The target is the bacterial citrate lyase acyl carrier protein: MKIASCGTIESNDCLITIKKNHETKIDIESIVYDQFKDQIEKVIQDTLKEMKMHNVHVHIQDKGALDYTIRARLITAIERMEEDHA

The starting binder is a nanobody, numbered sequentially along its chain: QVQLVESGGGMVQPGGSLRLSCAASGFTFSKYAMHWVRRAPGKGPEWVSTISISGRYISYADSVEGRFTISRDNAKNTLYLQMNSLKPEDTALYYCAKDGGGSDGGPFDYWGQGTQVTVSS

Folding the sequences together gives this model.
């Protein structure tokens, strides 16, 4: 089973972990959860759609990342998960 | 030791073009997303663009979309920024940044010295 991650749990960053799953699941932990859960989920969903990614479990540990950071971390994690190299 | 060396800056008139390069060493360039960031006089850092590991997925700040093009050559360990239709507000020190997590409180862990771009008549 391929699993990959990108990012950190430091301020203004997020740590994204991704693996294959029988259905798409998005688990959000965020210091701004109450205010921004829907926005964070939308960035993740839009990024998965752009990449045509299906059947993945995404876990994000967000410490106040901006949308471009969330997108960048998720793309990198996906590309690491799918990377075929030694 | 991670090193990022930007070049290609200079003075141009509004509407002009420049191509920035960033030579990378000390890490496996092809395993990391790369970014361009700029710092205008009297302002903090502003994210400009990101390119994914494969080069297939690219993002731009709204202020530069349509005018700037990021690219990479993983065989040459080099990141590029083609800047067209330059405006005075693009005047800044431009940094190449390695993705990797924010040891300084942001999403990037290493920055070059920067290359100056000045857009003025």
């Amino acid at each position: 089973m391929k699993i990959a991650s990108c990012g950190t749990i430091e301020s203004n960053d997020c740590l994204i972990t991704i693996k294959k799953n029988h259905e798409t699941k998005i688990d959000i932990e965020s210091i701004v959860y109450d205010q921004f859960k829907d926005q964070i989920e939308k960035v993740i969903q839009d990024t998965l759609k752009e990449m045509k990614m299906h059947n993945v479990h995404v876990h994000i540990q967000d410490k106040g990342a901006l949308d471009y950071t969330i997108r960048a971390r998720l793309i990198t994690a996906i590309e690491r998960m799918e990377e075929d190299h030694a | 030791q991670v090193q990022l060396v930007e070049s290609g800056g200079g003075m141009v008139q509004p509407g002009g073009s420049l191509r920035l390069s960033c030579a990378a060493s000390g890490f496996t360039f092809s395993k990391y997303a790369m970014h361009w960031v700029r710092r205008a006089p009297g302002k903090g850092p502003e994210w400009v663009s990101t390119i994914s590991i494969s080069g297939r997925y690219i993002s731009y700040a709204d202020s530069v979309e349509g005018r700037f093009t990021i690219s990479r050559d993983n065989a040459k360990n080099t990141l590029y920024l083609q800047m067209n239709s330059l405006k005075p507000e693009d005047t800044a020190l431009y940094y190449c940044a390695k993705d990797g997590g924010g040891s300084d409180g942001g999403p990037f862990d290493y920055w070059g010295q920067g290359t100056q771009v000045t857009v003025s008549s």

All structures and outcomes here come from computation, and none has been measured in an experiment.

Candidate 1 makes the change I53F in the binder's CDR2, and predicted binding is weaker. In the starting design, I53 rests against target E79 and also hydrogen-bonds to it through the backbone. With phenylalanine, the binder cannot be placed reliably on the target. The rigid ring may be hard to accommodate, but there are no new contacts to check that against. I53 stays.

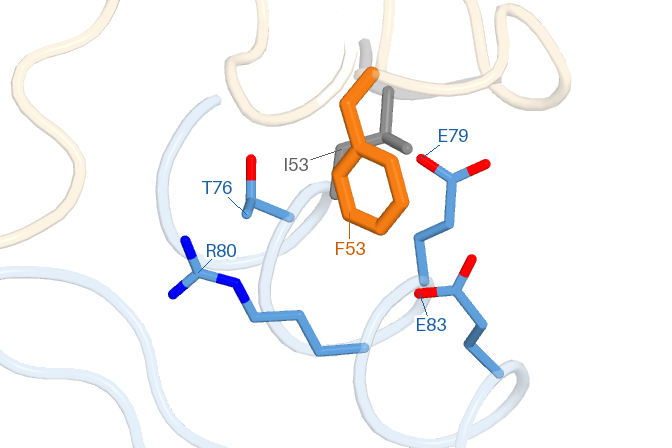
I53F beside target T76, E79, R80 and E83, with the old side chain gray, the new one orange and target residues blue. Dashes in these pictures mark polar contacts in a single prediction; the text goes by what most predictions agree on, which may be fewer bonds.

Candidate 2, D99E/P107L in CDR3, gives much stronger predicted binding. D99 forms a salt bridge with target R73, whereas the longer E99 lies against target T76 and hydrogen-bonds to it. P107 touches target T69 and makes a backbone hydrogen bond to R73. L107 instead spreads across target Y68, A72 and R73, and the binder's G106 now supplies a backbone bond to R73. Leucine plausibly suits this surface of a ring, a methyl group and an arginine's hydrocarbon stem, though the two changes cannot be credited separately. Both are carried forward.

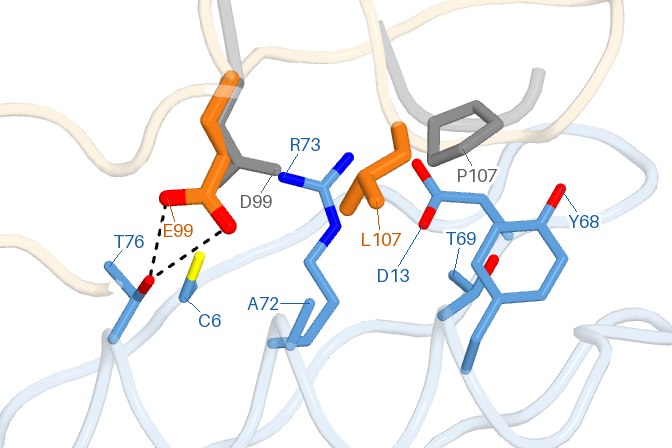
P107L and D99E with target C6, D13, Y68, T69, A72, R73 and T76.

With S54Y/G106Y, candidate 3 is predicted to bind much more weakly than the best design so far. S54 holds target E79 through both its backbone and its hydroxyl, and the backbone of G106 bonds to target R73. The variant has no dependable modelled complex. Large rings at two closely approaching positions could crowd the interface, and either might be responsible. Neither is kept.

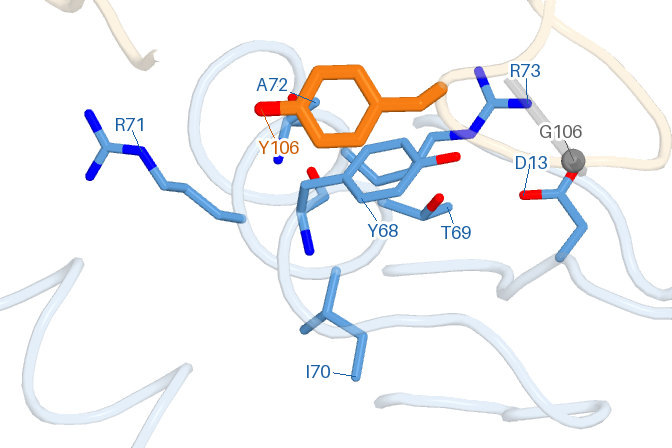
G106Y, with the variant laid onto the earlier design's pose, near target D13, Y68, T69, I70, R71, A72 and R73.

Candidate 4 carries Y57M/L107E, and predicted binding is much weaker. M57 meets the same target residues as the tyrosine: E50, M51 and I75. E107 lies against target D13 and T69 and bonds to R73 through its backbone, giving up leucine's contacts with Y68 and A72. A carboxylate beside the acidic D13 is probably unfavorable. Elsewhere, binder E99 loses target T76 and binder G100 loses its backbone bond to R73. New links from binder K31 and E99 to target R80 apparently do not compensate, and the pair is dropped.

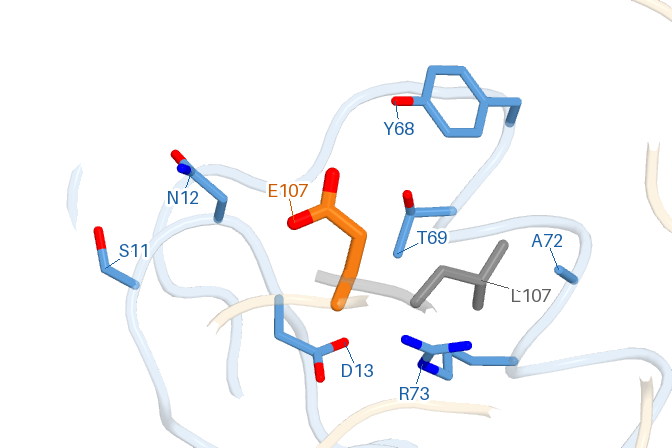
L107E among target S11, N12, D13, Y68, T69, A72 and R73.

Candidate 5 combines I58E in CDR2 with G102Q in CDR3, and predicted binding is stronger. Position 58 makes the same backbone hydrogen bond to target R71 before and after, while position 102 has no lasting target contact in either form. The new interaction is elsewhere, a salt bridge from binder E99 to target R80. An indirect effect on loop shape or charge is possible, but the local contacts do not explain the gain. Both changes join the best design so far.

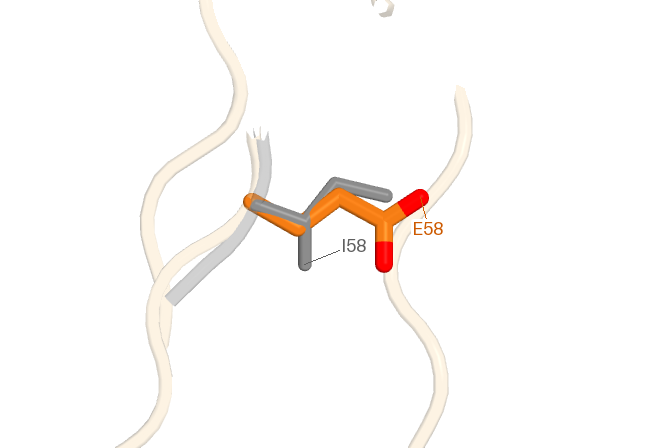
I58E, with no target residue close enough to be drawn.

Candidate 6, I53V, weakens predicted binding. Valine preserves the backbone hydrogen bond to target E79, so the contacts show no clear cause. It is one carbon smaller than isoleucine and may simply cover less of the target helix. The binder keeps I53.

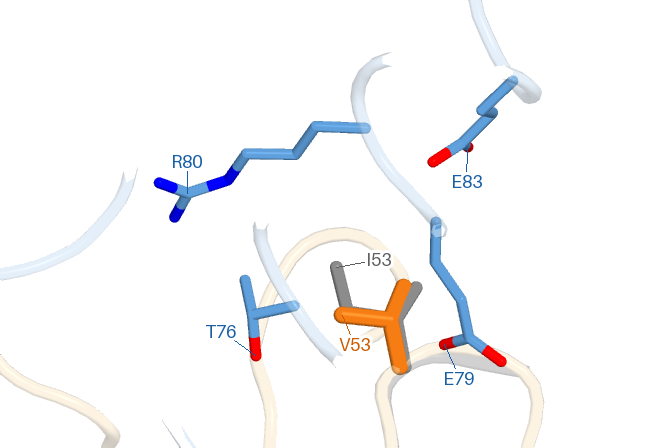
I53V next to target T76, E79, R80 and E83.

For candidate 7, Y57V/G106Q, predicted binding is far weaker. V57 still touches target M51 and I75, and Q106 retains the backbone bond to target R73, so the unchanged partners leave the drop unexplained. Valine may cover the hydrophobic patch less fully than a tyrosine ring, or the loop may need glycine's backbone freedom at 106. Both changes are set aside.

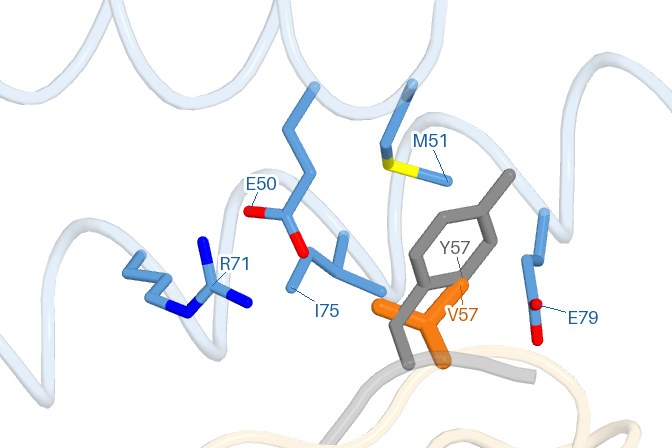
Y57V with target E50, M51, R71, I75 and E79.

Candidate 8 introduces R56Y/E99Y and has much weaker predicted binding. R56 only grazes target E79 and E82, but E99 is well engaged, with a hydrogen bond and close contact to target T76 and a salt bridge to R80. No trustworthy binding arrangement emerges for the variant. Tyrosine cannot replace that salt bridge, which makes position 99 a likely contributor, although losing R56's positive charge near two glutamates could also matter. Neither change is adopted.

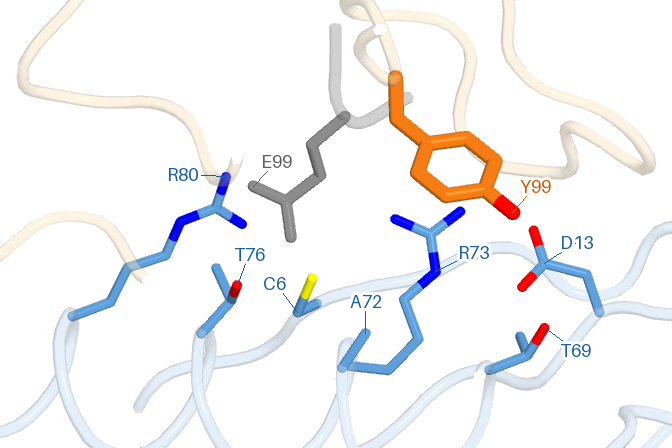
E99Y, with the variant laid onto the earlier design's pose, near target C6, D13, T69, A72, R73, T76 and R80.

In candidate 9, the single change L107G makes predicted binding much weaker. In the best design so far, L107 nestles against target Y68, T69, A72 and R73, whereas glycine offers just a backbone hydrogen bond to R73. Binder E99 also loses its hold on target T76, and binder G100 its bond to R73, although binder I53 gains contact with T76. This isolates the value of the leucine, which appears both to fill the patch and to steady the rest of CDR3. It is retained.

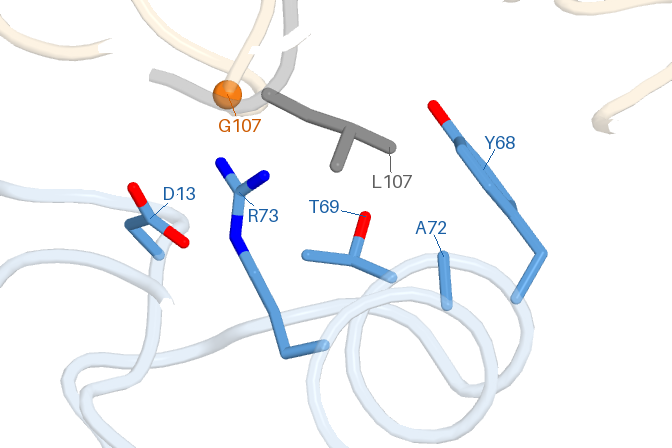
L107G beside target D13, Y68, T69, A72 and R73.

Candidate 10 is R56N/S59Y, and its predicted binding is weaker. N56 loses the arginine's light contact with target E79 and E82. S59 touches and hydrogen-bonds to target R71, while Y59 stretches over target Y68, R71, A72 and I75 and bonds to the backbone of A72. Despite this wider coverage, the hydrogen bonds to R71 from both binder S59 and the E58 backbone are gone. Those losses, or the missing charge at 56, may outweigh the added surface. The pair is not kept.

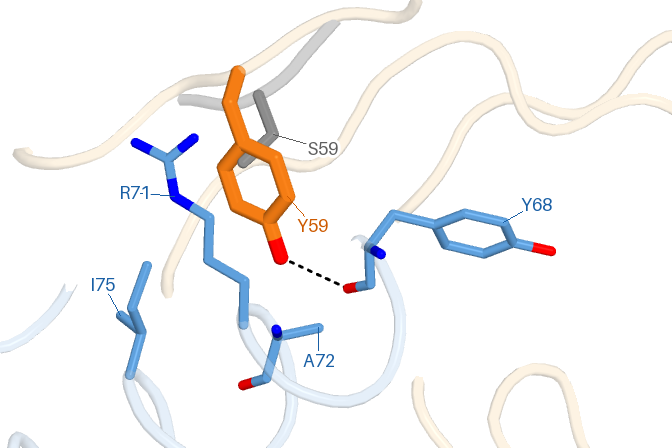
S59Y against target Y68, R71, A72 and I75.

T50V/L107I, candidate 11, leaves predicted binding much weaker. V50 settles against target A72, which threonine only brushes. I107 keeps target T69 and R73 but misses Y68 and A72, suggesting that a side chain branched close to the backbone fits differently even at the same size. Binder E99 shifts its salt bridge from target R80 to R73, binder E58 loses its bond to target R71, and binder Y57 gains one to target E82. The cost cannot be assigned to one change, and both are discarded.

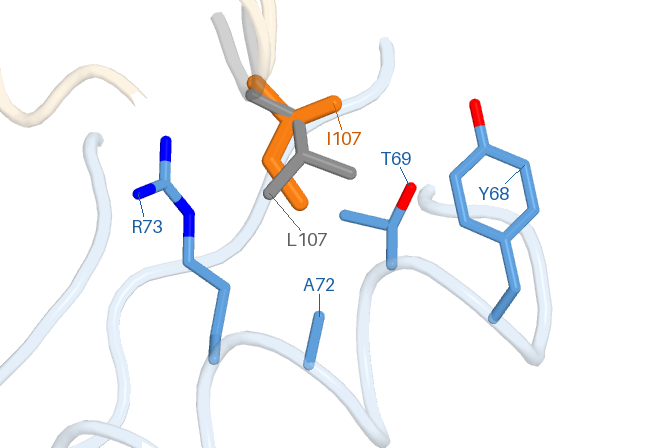
L107I with target Y68, T69, A72 and R73.

Candidate 12 makes the changes S30N/L107N, and predicted binding is far weaker. Position 30, in CDR1, has no persistent target contact with either side chain. N107 holds none of leucine's contacts with target Y68, T69, A72 and R73, and binder E99 lets go of target T76. A polar amide in place of the hydrophobic leucine is the likelier cause, though S30N is not tested alone. The best design so far stands.

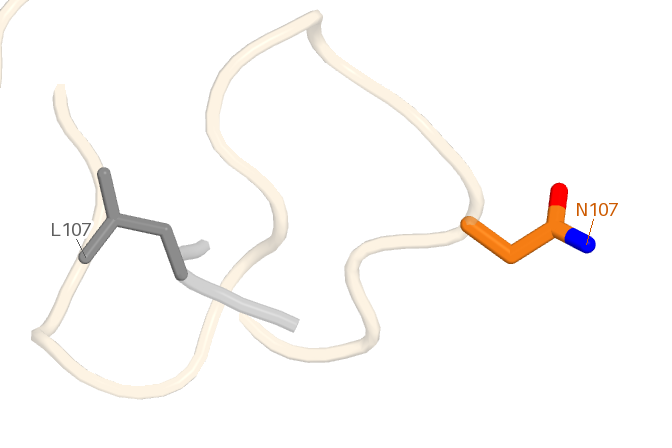
L107N, with the old binder laid onto the new pose and no target residue close enough to be drawn.

With G106K/L107Y in candidate 13, the binder is predicted to bind much more weakly. K106 loses glycine's backbone bond to target R73 and only skims target T8, D13 and R73. Y107 reaches target T69 and R73 but not Y68 or A72, so the larger side chain has fewer partners. Binder S59 also stops resting on target R71. Added contacts from binder I53 to target E79 and from binder E99 to target R73 seem insufficient to offset this. G106 and L107 remain.

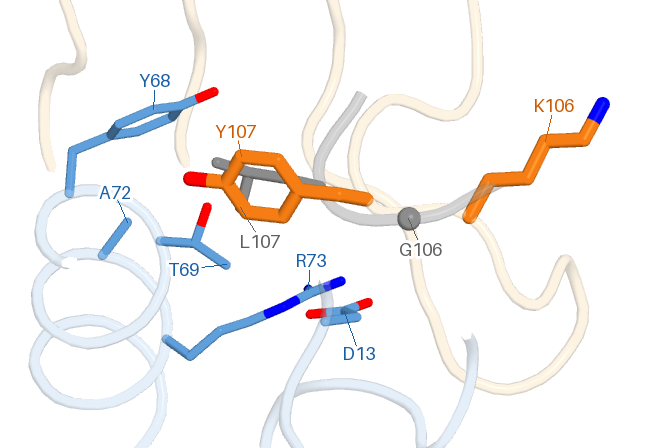
L107Y and G106K near target D13, Y68, T69, A72 and R73.

Candidate 14 has only S54F, and much weaker predicted binding follows. Serine hydrogen-bonds to target E79 through both backbone and side chain, while phenylalanine merely leans on it. The carboxylate thus trades polar partners for a nonpolar ring, which probably accounts for the loss and agrees with the earlier result for the pair containing S54Y. Serine stays.

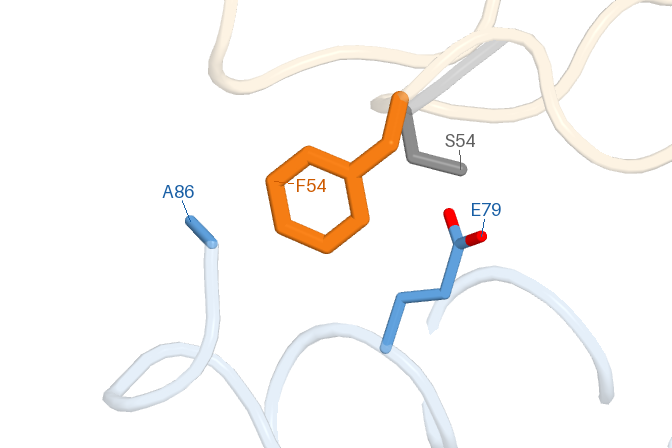
S54F beside target E79 and A86.

Candidate 15 places A33L in CDR1, and predicted binding is much weaker. A33 makes only marginal contact with target T76, and the leucine variant yields no reliable position on the target. The space by T76 may have room for little more than a methyl group, though no modelled contacts confirm this. The change is dropped.

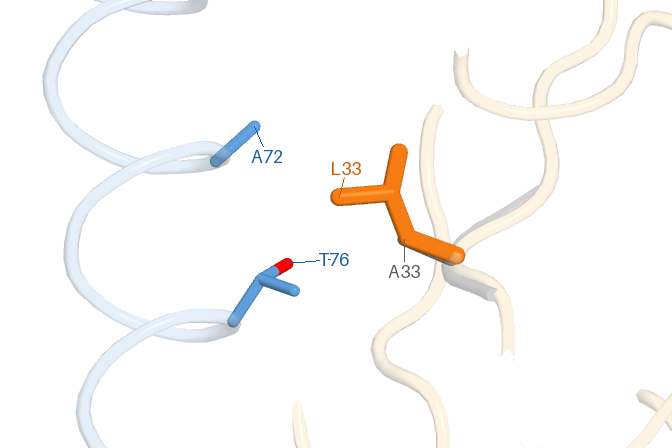
A33L near target A72 and T76.

Candidate 16, I53M, strengthens predicted binding. M53 keeps the backbone hydrogen bond to target E79 and adds side-chain contact with target E79 and R80, while binder K31 comes to rest against target E83. A flexible, unbranched chain can plausibly lie along the hydrocarbon portions of these charged residues in a way that the shorter valine and the rigid phenylalanine cannot. I53M is carried forward.

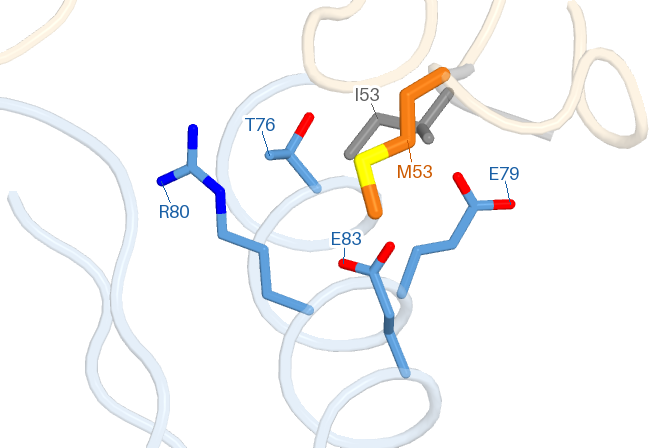
I53M with target T76, E79, R80 and E83.

For S52N/L107Y, candidate 17, predicted binding is far weaker than in the best design so far. S52 hydrogen-bonds to target E79, and L107 covers target Y68, T69, A72 and R73. The variant's placement is too uncertain for its contacts to be read. L107Y also appears in candidate 13, with a similar result, but asparagine could equally disturb the close fit around E79. Neither change is retained.

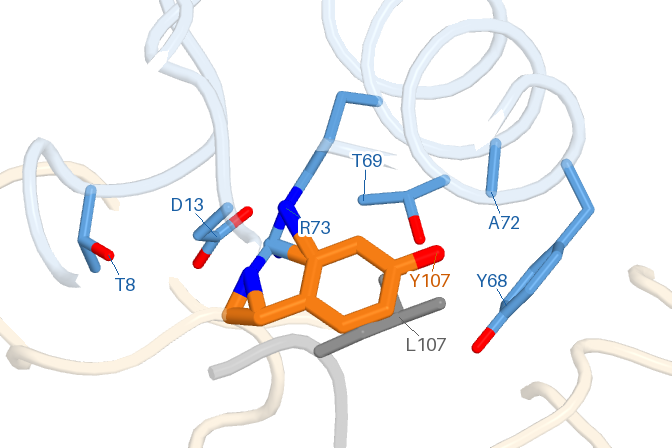
L107Y among target T8, D13, Y68, T69, A72 and R73.

Candidate 18 brings in E58R/G100P, and predicted binding becomes much weaker. R58 maintains the backbone bond to target R71 despite the reversed charge. P100 loses glycine's backbone bond to target R73 and is left with only a faint contact. Binder L107 also parts from R73, and binder E99 moves its salt bridge from target R80 to R73. Proline's constrained backbone may reshape CDR3, but a contribution from E58R cannot be excluded. Both are left out.

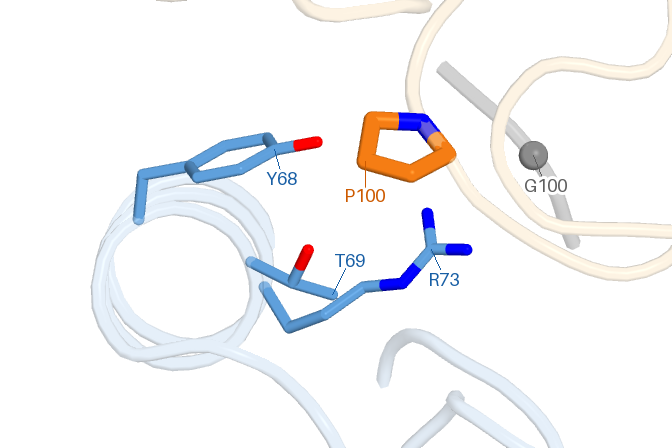
G100P, with the old binder laid onto the new pose, near target Y68, T69 and R73.

The best design overall is candidate 16, which carries I53M/I58E/D99E/G102Q/P107L. Its predicted binding is much stronger than that of the starting nanobody, and its interface is modelled with confidence.

Its sequence is: QVQLVESGGGMVQPGGSLRLSCAASGFTFSKYAMHWVRRAPGKGPEWVSTISMSGRYESYADSVEGRFTISRDNAKNTLYLQMNSLKPEDTALYYCAKEGGQSDGGLFDYWGQGTQVTVSS

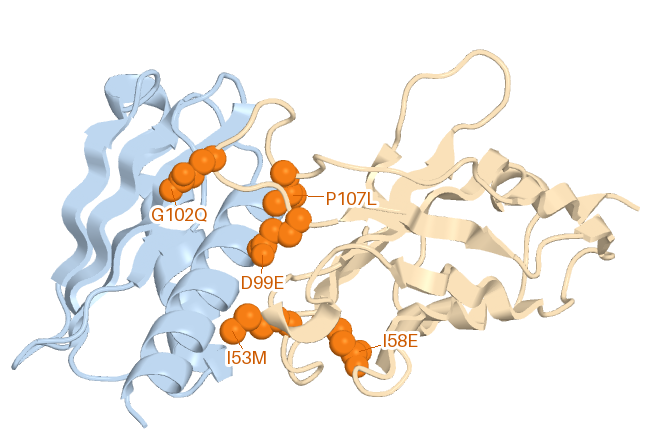
The whole final complex, with the target pale blue, the binder pale orange and the side chains that differ from the start as orange spheres.

The predictions favor a binder that grips the target's helical stretch from Y68 to E83 with CDR2 and CDR3. In CDR3, they favor leucine at 107, against target Y68, T69, A72 and R73. Glycine there is much weaker in predicted binding, as are paired changes that include glutamate, asparagine, isoleucine or tyrosine. The preferred loop also has glutamate at 99, reaching target T76 and R80, and glycines at 100 and 106, whose backbones bond to target R73, although these positions are only changed in pairs.

In CDR2, the predictions favor small hydrogen-bonding serines at 52 and 54 around target E79, with a flexible methionine between them. Binder Y57 covers target M51 and I75, while binder S59 and the backbone of 58 hold target R71. At the edges of the final model, binder W47 meets target Y68, and binder K31 and R56 form salt bridges with target E83 and E79, respectively. E58 and Q102 are favored as a pair, for no clear structural reason. The things to avoid are bulky side chains at binder positions 33 and 54, and changes that give up the hydrogen bonds to target R71, R73 or E79, even when they add contact elsewhere.